Interviewer: The target is a putative minor capsid protein from Lacticaseibacillus: MSVIQPDRAWLNDTVTVERFLGEGDYNKPTYDKAITLAPVRVDLTKDFSGVGANRTIVANATVFLFAAYTAGYPDAIDDSWLQARLTFNDHQYKVVDWSSHEEPDSSAPFSIELKVI

The starting nanobody, numbered sequentially along its chain, is: QVKLEESGGGLVQAGRSLRLSCAASEHTSRSNVLGWFRQAPGKERESVAVIFRGDGLTSYADSVKGRFTISRDNAKKTLYLQMNSLKPEDTAVYYCAAVKMPTFRVDSWGQGTQVTVSS

Backbone model:
């Protein structure tokens, strides 16, 4: 097993993310100031859970951030990113899951994966 | 583990063309990215061309843009690299691989196929 160096040319997308702050008047969702994440990779392949007739969609898209390249890369990611509003190509999505990965030989940040619906 | 077998290498004169093939097992369908990589003597392995499984987006190293074309035949489970206008600096062992995003892991490398471009 080996790890190859990420190639900047693989990251051609831009997204903005607004963290969810809760509901305001009339149960309207409120959001924090938008941050721009660029460059990133947006994969529009739907992600499913289950098999056969019991399949359900768990994500409409996945967004990959890389510490080496992505401006706006967060210092930390946690569950405060759930329900964030993510905008890509004028379409809005909701963050429903996240994972983070570190460099294989250190605790330095490497990548973040956001699943959106 | 997916086994990938490269073929189609050889000795060719500069300016000529060569097409590499990569036979993949059914298990490569779980990978986000398929790609061609190369390693010249004394150099690190570098990415040449990739194709993303989901949307078919392709990306190329600057040194090969306009000359090389990556393609995939899903029915034959085969990945291709069409190499046109070959230059001596394209001389390397060429590997195909399935890359797992977001970690950029490659589970194993094959032996590769040698491409030698003579002037």
């Amino acid at each position: 097993m080996s790890v190859i160096q990420p190639d900047r040319a693989w990251l051609n997308d831009t997204v903005t993310v607004e963290r969810f702050l809760g509901e305001g008047d009339y149960n309207k969702p409120t959001y924090d100031k938008a941050i721009t994440l660029a460059p990133v990779r947006v994969d529009l392949t739907k992600d499913f859970s289950g098999v056969g007739a019991n399949r359900t969609i768990v994500a409409n898209a996945t967004v990959f951030l890389f510490a080496a390249y992505t401006a706006g890369y967060p210092d930390a990611i946690d569950d405060s990113w759930l329900q964030a509003r993510l905008t890509f190509n004028d379409h809005q999505y909701k963050v429903v899951d996240w994972s983070s990965h570190e460099e294989p030989d250190s605790s330095a940040p490497f990548s973040i994966e956001l699943k959106v619906i | 583990q997916v086994k990938l077998e490269e073929s189609g290498g050889g000795l060719v004169q500069a300016g000529r063309s060569l097409r590499l093939s990569c036979a993949a097992s059914e298990h490569t369908s779980r990978s986000n990215v398929l790609g061609w990589f190369r390693q010249a003597p004394g150099k690190e392995r570098e990415s040449v061309a990739v194709i993303f499984r989901g949307d078919g987006l392709t990306s190329y190293a600057d040194s090969v843009k306009g000359r090389f074309t990556i393609s995939r035949d899903n029915a034959k489970k085969t990945l291709y690299l069409q190499m046109n206008s070959l230059k001596p600096e394209d001389t390397a062992v060429y590997y195909c691989a399935a890359v797992k995003m977001p970690t950029f892991r490659v589970d194993s490398w094959g032996q590769g196929t040698q491409v030698t471009v003579s002037s």

Designer: All structures and outcomes here are computed predictions, not measurements.

Interviewer: The first step is F52R/F104I. What do those phenylalanines touch?

Designer: Phe52 in CDR2 rests on the target's Trp10 and Arg41. Phe104 in CDR3 contacts target Ile4, Gln5, Pro6, Trp10, Phe66 and Phe110, and shares a backbone hydrogen bond with Ile4. The prediction is a loss, with no reliable pose. Arginine might repel Arg41, or isoleucine might underfill the hydrophobic patch.

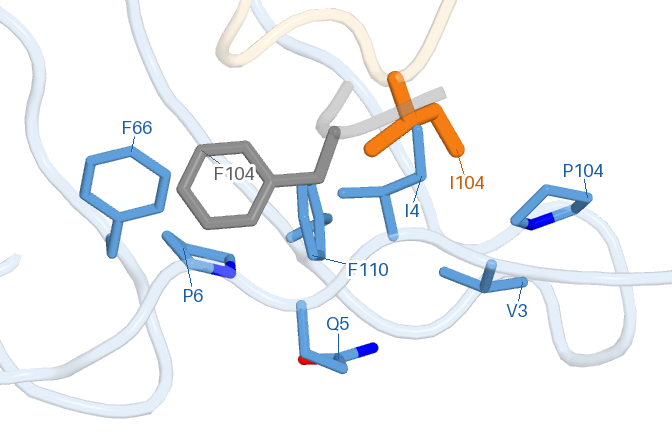
F104I near target Ile4, Phe66 and Phe110, with the old side chain gray, the new orange and target residues blue. Each close-up shows one of several predicted models, with close polar atoms joined by dashes; only those that persist from model to model count as bonds in the text.

Interviewer: What about F104V/D107S?

Designer: Alongside that same Phe104, this changes Asp107 in CDR3, which only grazes target Met1. Again a loss is predicted, and the binder's placement is uncertain. Valine may be too short to span the patch.

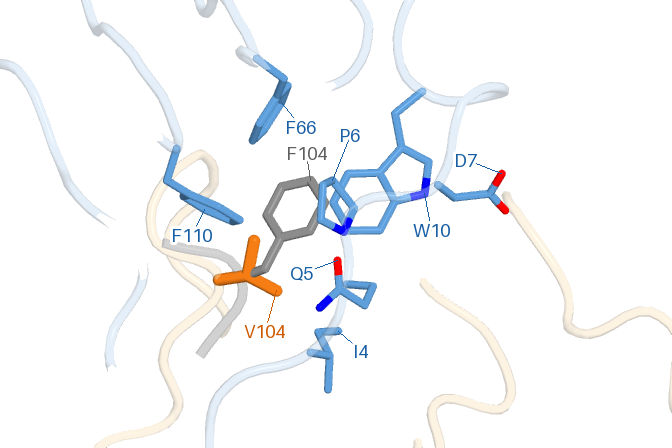
F104V with target Ile4, Trp10, Phe66 and Phe110.

Interviewer: And F104R/V106L?

Designer: Val106, also in CDR3, pairs its backbone with target Ser2. The mutations give a predicted loss and no dependable complex. Burying a charge at 104 is probably costly, though leucine could contribute.

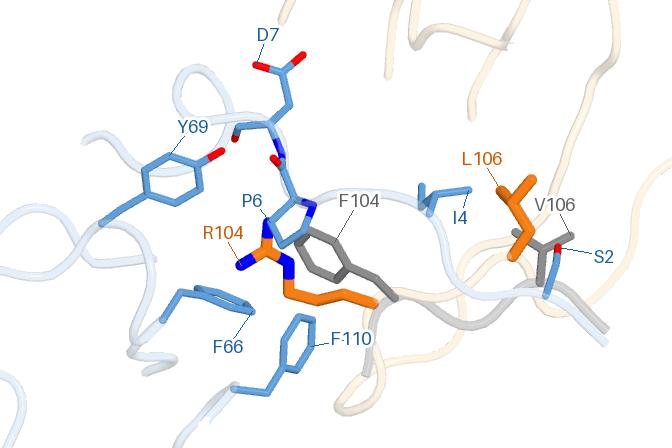
F104R/V106L laid onto the earlier design's pose, near target Ser2, Ile4 and Phe110.

Interviewer: How does V106F/D107M fare?

Designer: It replaces the residues beside target Ser2 and Met1, for a predicted loss without a convincing pose. The added bulk might disturb the backbone pairing.

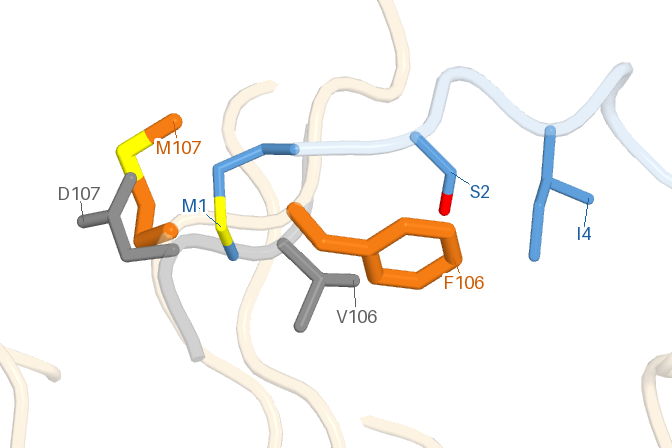
V106F/D107M beside target Met1, Ser2 and Ile4.

Interviewer: And V106T alone?

Designer: Threonine resembles the valine that bonds to target Ser2, but carries a hydroxyl. This too is a predicted loss, with placement unresolved. A backbone contact doesn't explain that; perhaps valine supports the loop's shape.

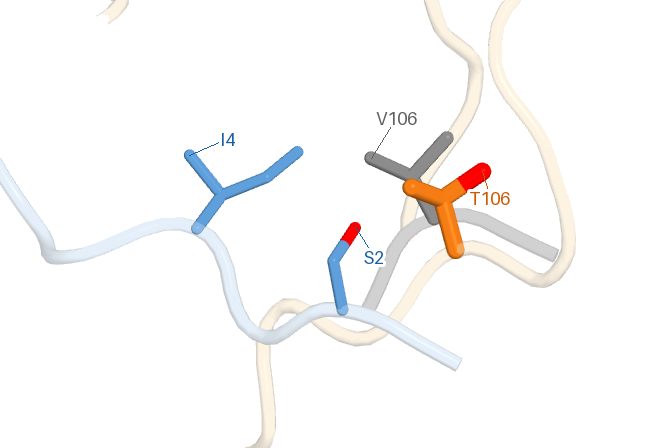
V106T beside target Ser2 and Ile4.

Interviewer: Next is M101Y.

Designer: Met101 in CDR3 lies against target Arg41, Phe64 and Phe66. Tyrosine brings a predicted loss, and no clear binding mode emerges. A rigid ring may not fit where a flexible chain does.

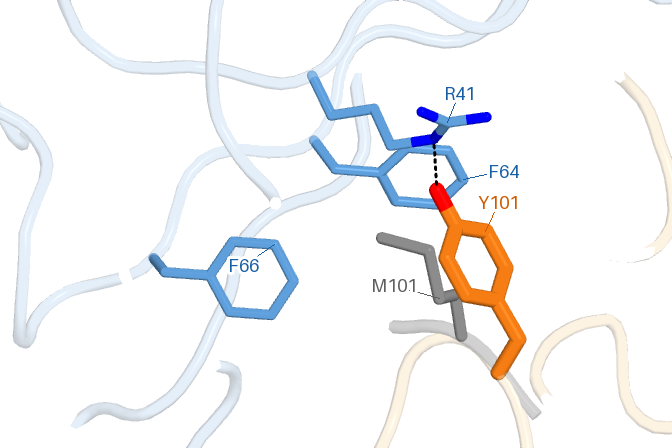
M101Y with target Arg41, Phe64 and Phe66.

Interviewer: What does V33I do?

Designer: Val33 in CDR1 sits against target Trp10. The result is a predicted gain, making this the template. Ile33 itself hardly reaches Trp10, but the binder's Leu57 and Ser59 now meet that ring, and its Arg53 reaches target Thr45. Binder Trp109 loses a hydrogen bond to target Ser2. The extra methyl group may help indirectly, by shifting how CDR2 sits.

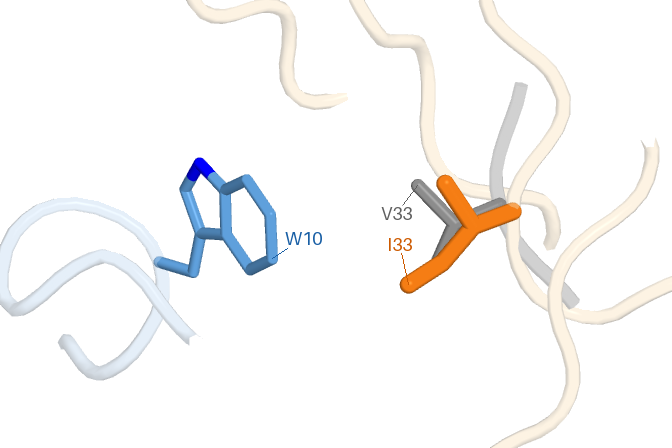
V33I beside target Trp10.

Interviewer: Then P102L/F104M?

Designer: Pro102 in CDR3 touches target Phe64, His101 and Glu113, with a backbone hydrogen bond to Ser111; Phe104 still occupies the hydrophobic patch. A large gain is predicted, and both mutations enter the template.

Leu102 leaves Phe64 but keeps the other contacts and adds packing on target Ser99, Ser100, Ser111 and Ile112. Met104 covers the same patch, without the backbone bond to Ile4. Elsewhere, binder Arg53 gains target Asp43, while binder Val50 leaves Trp10 and Val106 loses its Ser2 bond. Wider coverage by leucine and methionine's adaptable shape are both plausible reasons, and this step can't separate them.

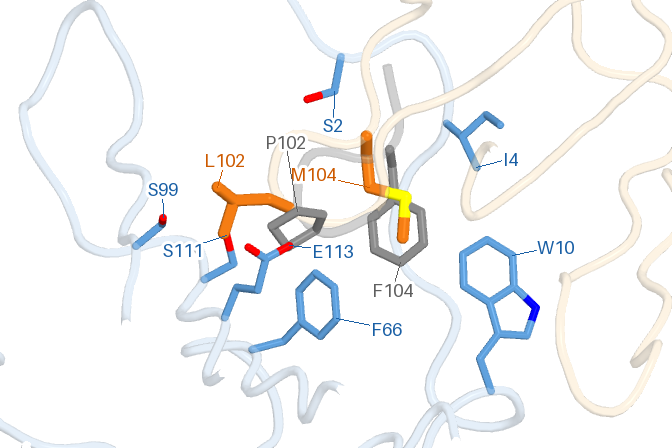
P102L/F104M with target Ile4, Trp10, Phe66, Ser99, Ser111 and Glu113.

Interviewer: What happens with D55Q?

Designer: Asp55 in CDR2 forms a salt bridge with target Arg41. Replacing it causes a large predicted loss. Gln55 hydrogen-bonds to target Arg41 and the Val42 backbone, and touches Leu44. The binder's Val50 and Val106 contacts return, but its Leu57 and Ser59 lose their Trp10 contacts and Arg53 stops packing on Asp43. Neutral hydrogen bonds apparently can't replace the charge pair that positions CDR2.

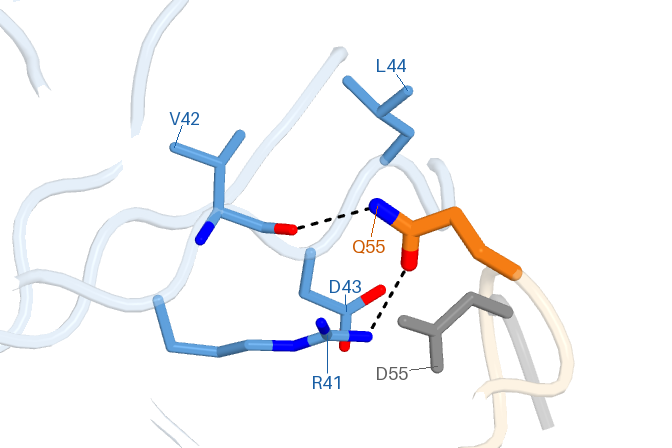
D55Q with target Arg41, Val42, Asp43 and Leu44.

Interviewer: And F52I/M104Y?

Designer: Phe52 covers target Trp10 and Arg41, and Met104 fills the patch around Ile4 and Phe110. The predicted loss is large, leaving no trustworthy pose. Isoleucine removes a flat aromatic face and tyrosine brings a hydroxyl to a greasy site; either might be responsible.

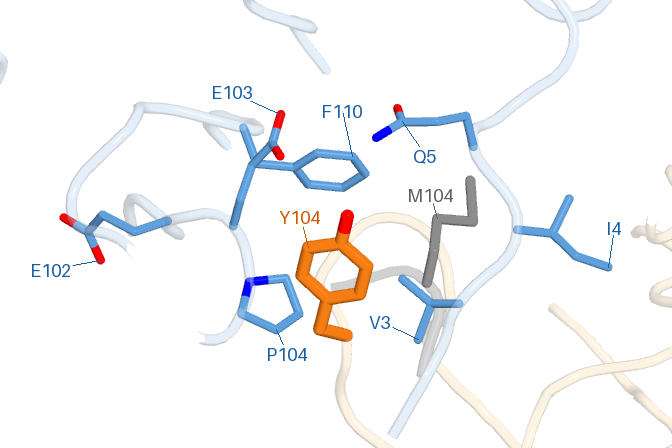
M104Y near target Val3, Ile4 and Phe110.

Interviewer: How about L102Y?

Designer: Leu102 lies across target Ser99 to His101 and Ser111 to Glu113. Tyrosine produces a large predicted loss, with no settled complex. This site seems to accommodate proline or leucine more readily than a long, rigid ring.

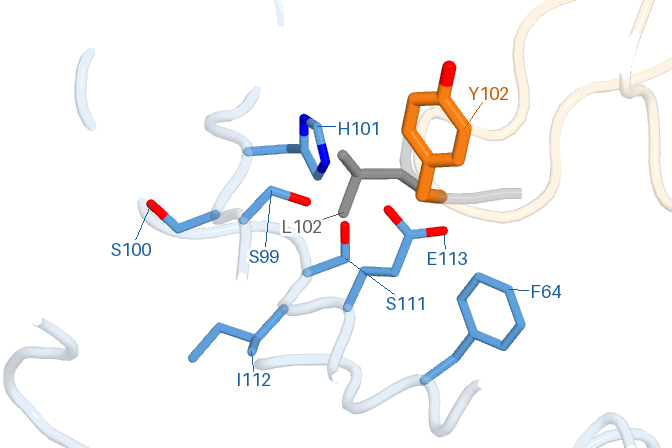
L102Y with target Ser99, His101, Ser111 and Glu113.

Interviewer: Now R53L.

Designer: Arg53 in CDR2 makes salt bridges with target Asp43 and Asp47 and touches Thr45. The mutation comes out as a predicted loss. Leu53 finds no lasting partner, and binder Leu102 slips from target Ser99 and Ser100. That acidic stretch probably favors a long, positive side chain.

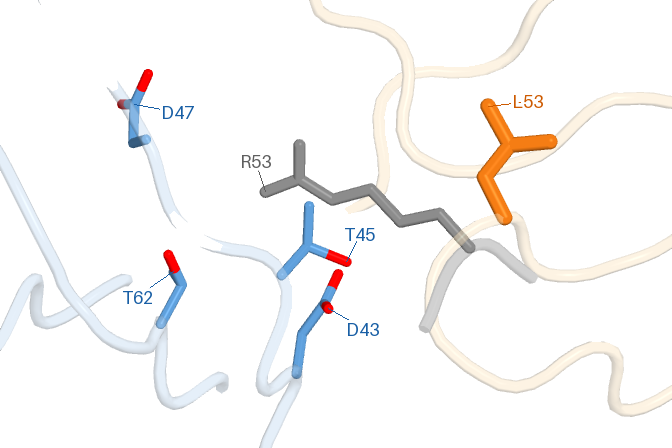
R53L near target Asp43, Thr45 and Asp47.

Interviewer: What about K100R/R105E?

Designer: In CDR3, Lys100 has no consistent contact, while Arg105 touches target Ser2. Together the mutations yield a predicted gain and join the template. Arg100 forms a salt bridge with target Glu113, Glu105 makes no steady contact, and binder Arg53 stops packing on Asp43. The new bridge is a likely contributor, though neither mutation appears alone.

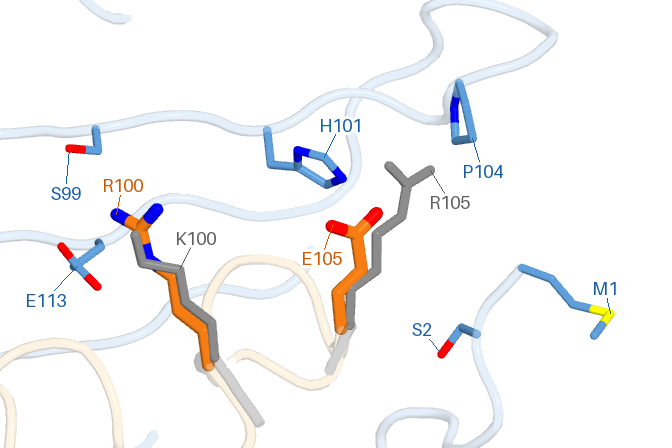
K100R/R105E with target Met1, Ser2, His101 and Glu113.

Interviewer: And D55S/V99Y?

Designer: Asp55 pairs with target Arg41, while Val99 in CDR3 just brushes target Ile4. A large loss is predicted, and the pose is doubtful. Losing the salt bridge would fit the D55Q result, but tyrosine could also crowd the interface.

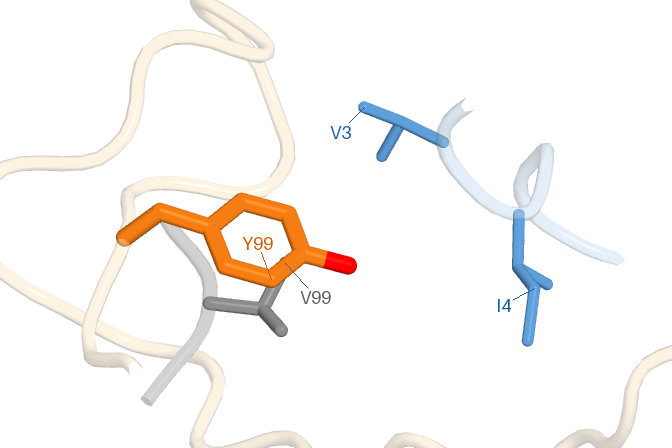
V99Y near target Val3 and Ile4.

Interviewer: What does I33V/F52Y give?

Designer: Ile33 skims target Trp10, and Phe52 contacts both Trp10 and Arg41. The pair gives a large predicted loss. Tyr52 keeps Arg41 and hydrogen-bonds to target Asp43, but leaves Trp10, which binder Val33 and Val50 now touch. Binder Leu57 loses Arg41, and Leu102 loses target Ser100 and His101. The hydroxyl may draw the ring out of place, although undoing V33I could also matter.

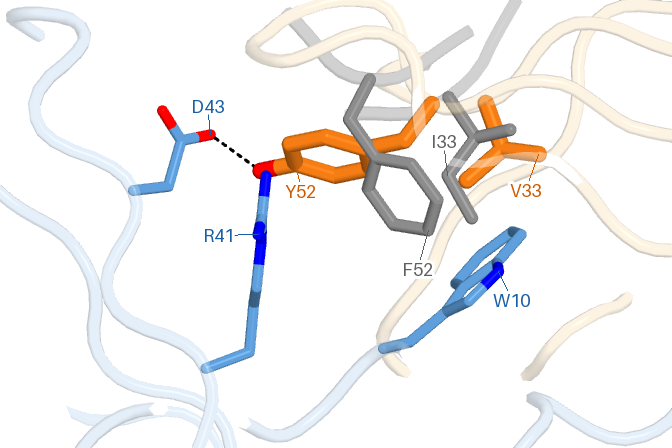
I33V/F52Y with target Trp10, Arg41 and Asp43.

Interviewer: And M101Q/T103G?

Designer: Met101 contacts target Arg41, Phe64 and Phe66, and Thr103 in CDR3 rests on target His101. The prediction shows a large loss and no credible pose. Glutamine may be too polar for the aromatic surface, and glycine may loosen the loop.

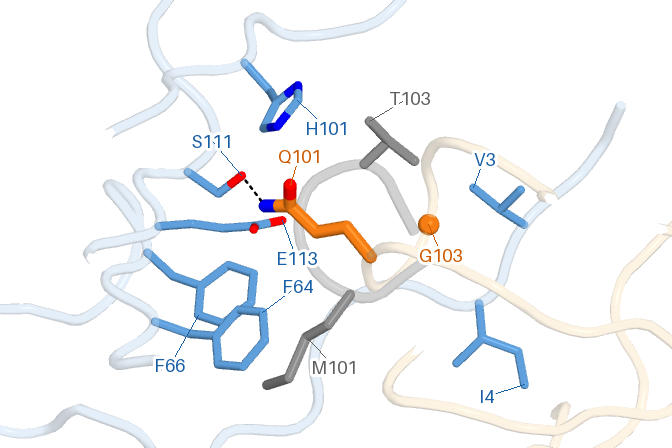
M101Q/T103G with target Phe64, Phe66 and His101.

Interviewer: Which design is best overall?

Designer: The template carrying V33I/K100R/P102L/F104M/R105E, a large predicted gain over the start, with a confidently modelled interface: QVKLEESGGGLVQAGRSLRLSCAASEHTSRSNILGWFRQAPGKERESVAVIFRGDGLTSYADSVKGRFTISRDNAKKTLYLQMNSLKPEDTAVYYCAAVRMLTMEVDSWGQGTQVTVSS

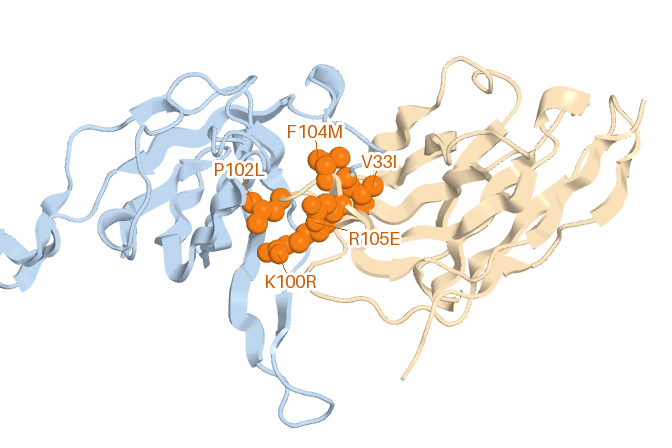
The final complex, with the target pale blue, the binder pale orange and the side chains that differ from the start as orange spheres.

Interviewer: What does this target want from a binder?

Designer: The predictions favor a nonpolar CDR3 core: flexible Met101 on target Phe64 and Phe66, Leu102 across the strands bearing Ser99 and Ser111, and Met104 among Ile4, Pro6, Trp10, Phe66 and Phe110. They favor binder Phe52 and Leu57 over target Trp10 and Arg41, with Ile33 apparently helping indirectly. Around that core, they favor complementary charges: binder Asp55 for target Arg41, Arg53 near Asp43 and Asp47, and probably Arg100 for Glu113.

They argue against tyrosine at binder positions 101 or 102, neutralizing Asp55 or Arg53, and replacing Val106. Substituting Phe52, or putting branched, charged or hydroxyl-bearing side chains at 104, also looks unfavorable, though that evidence comes only from paired mutations.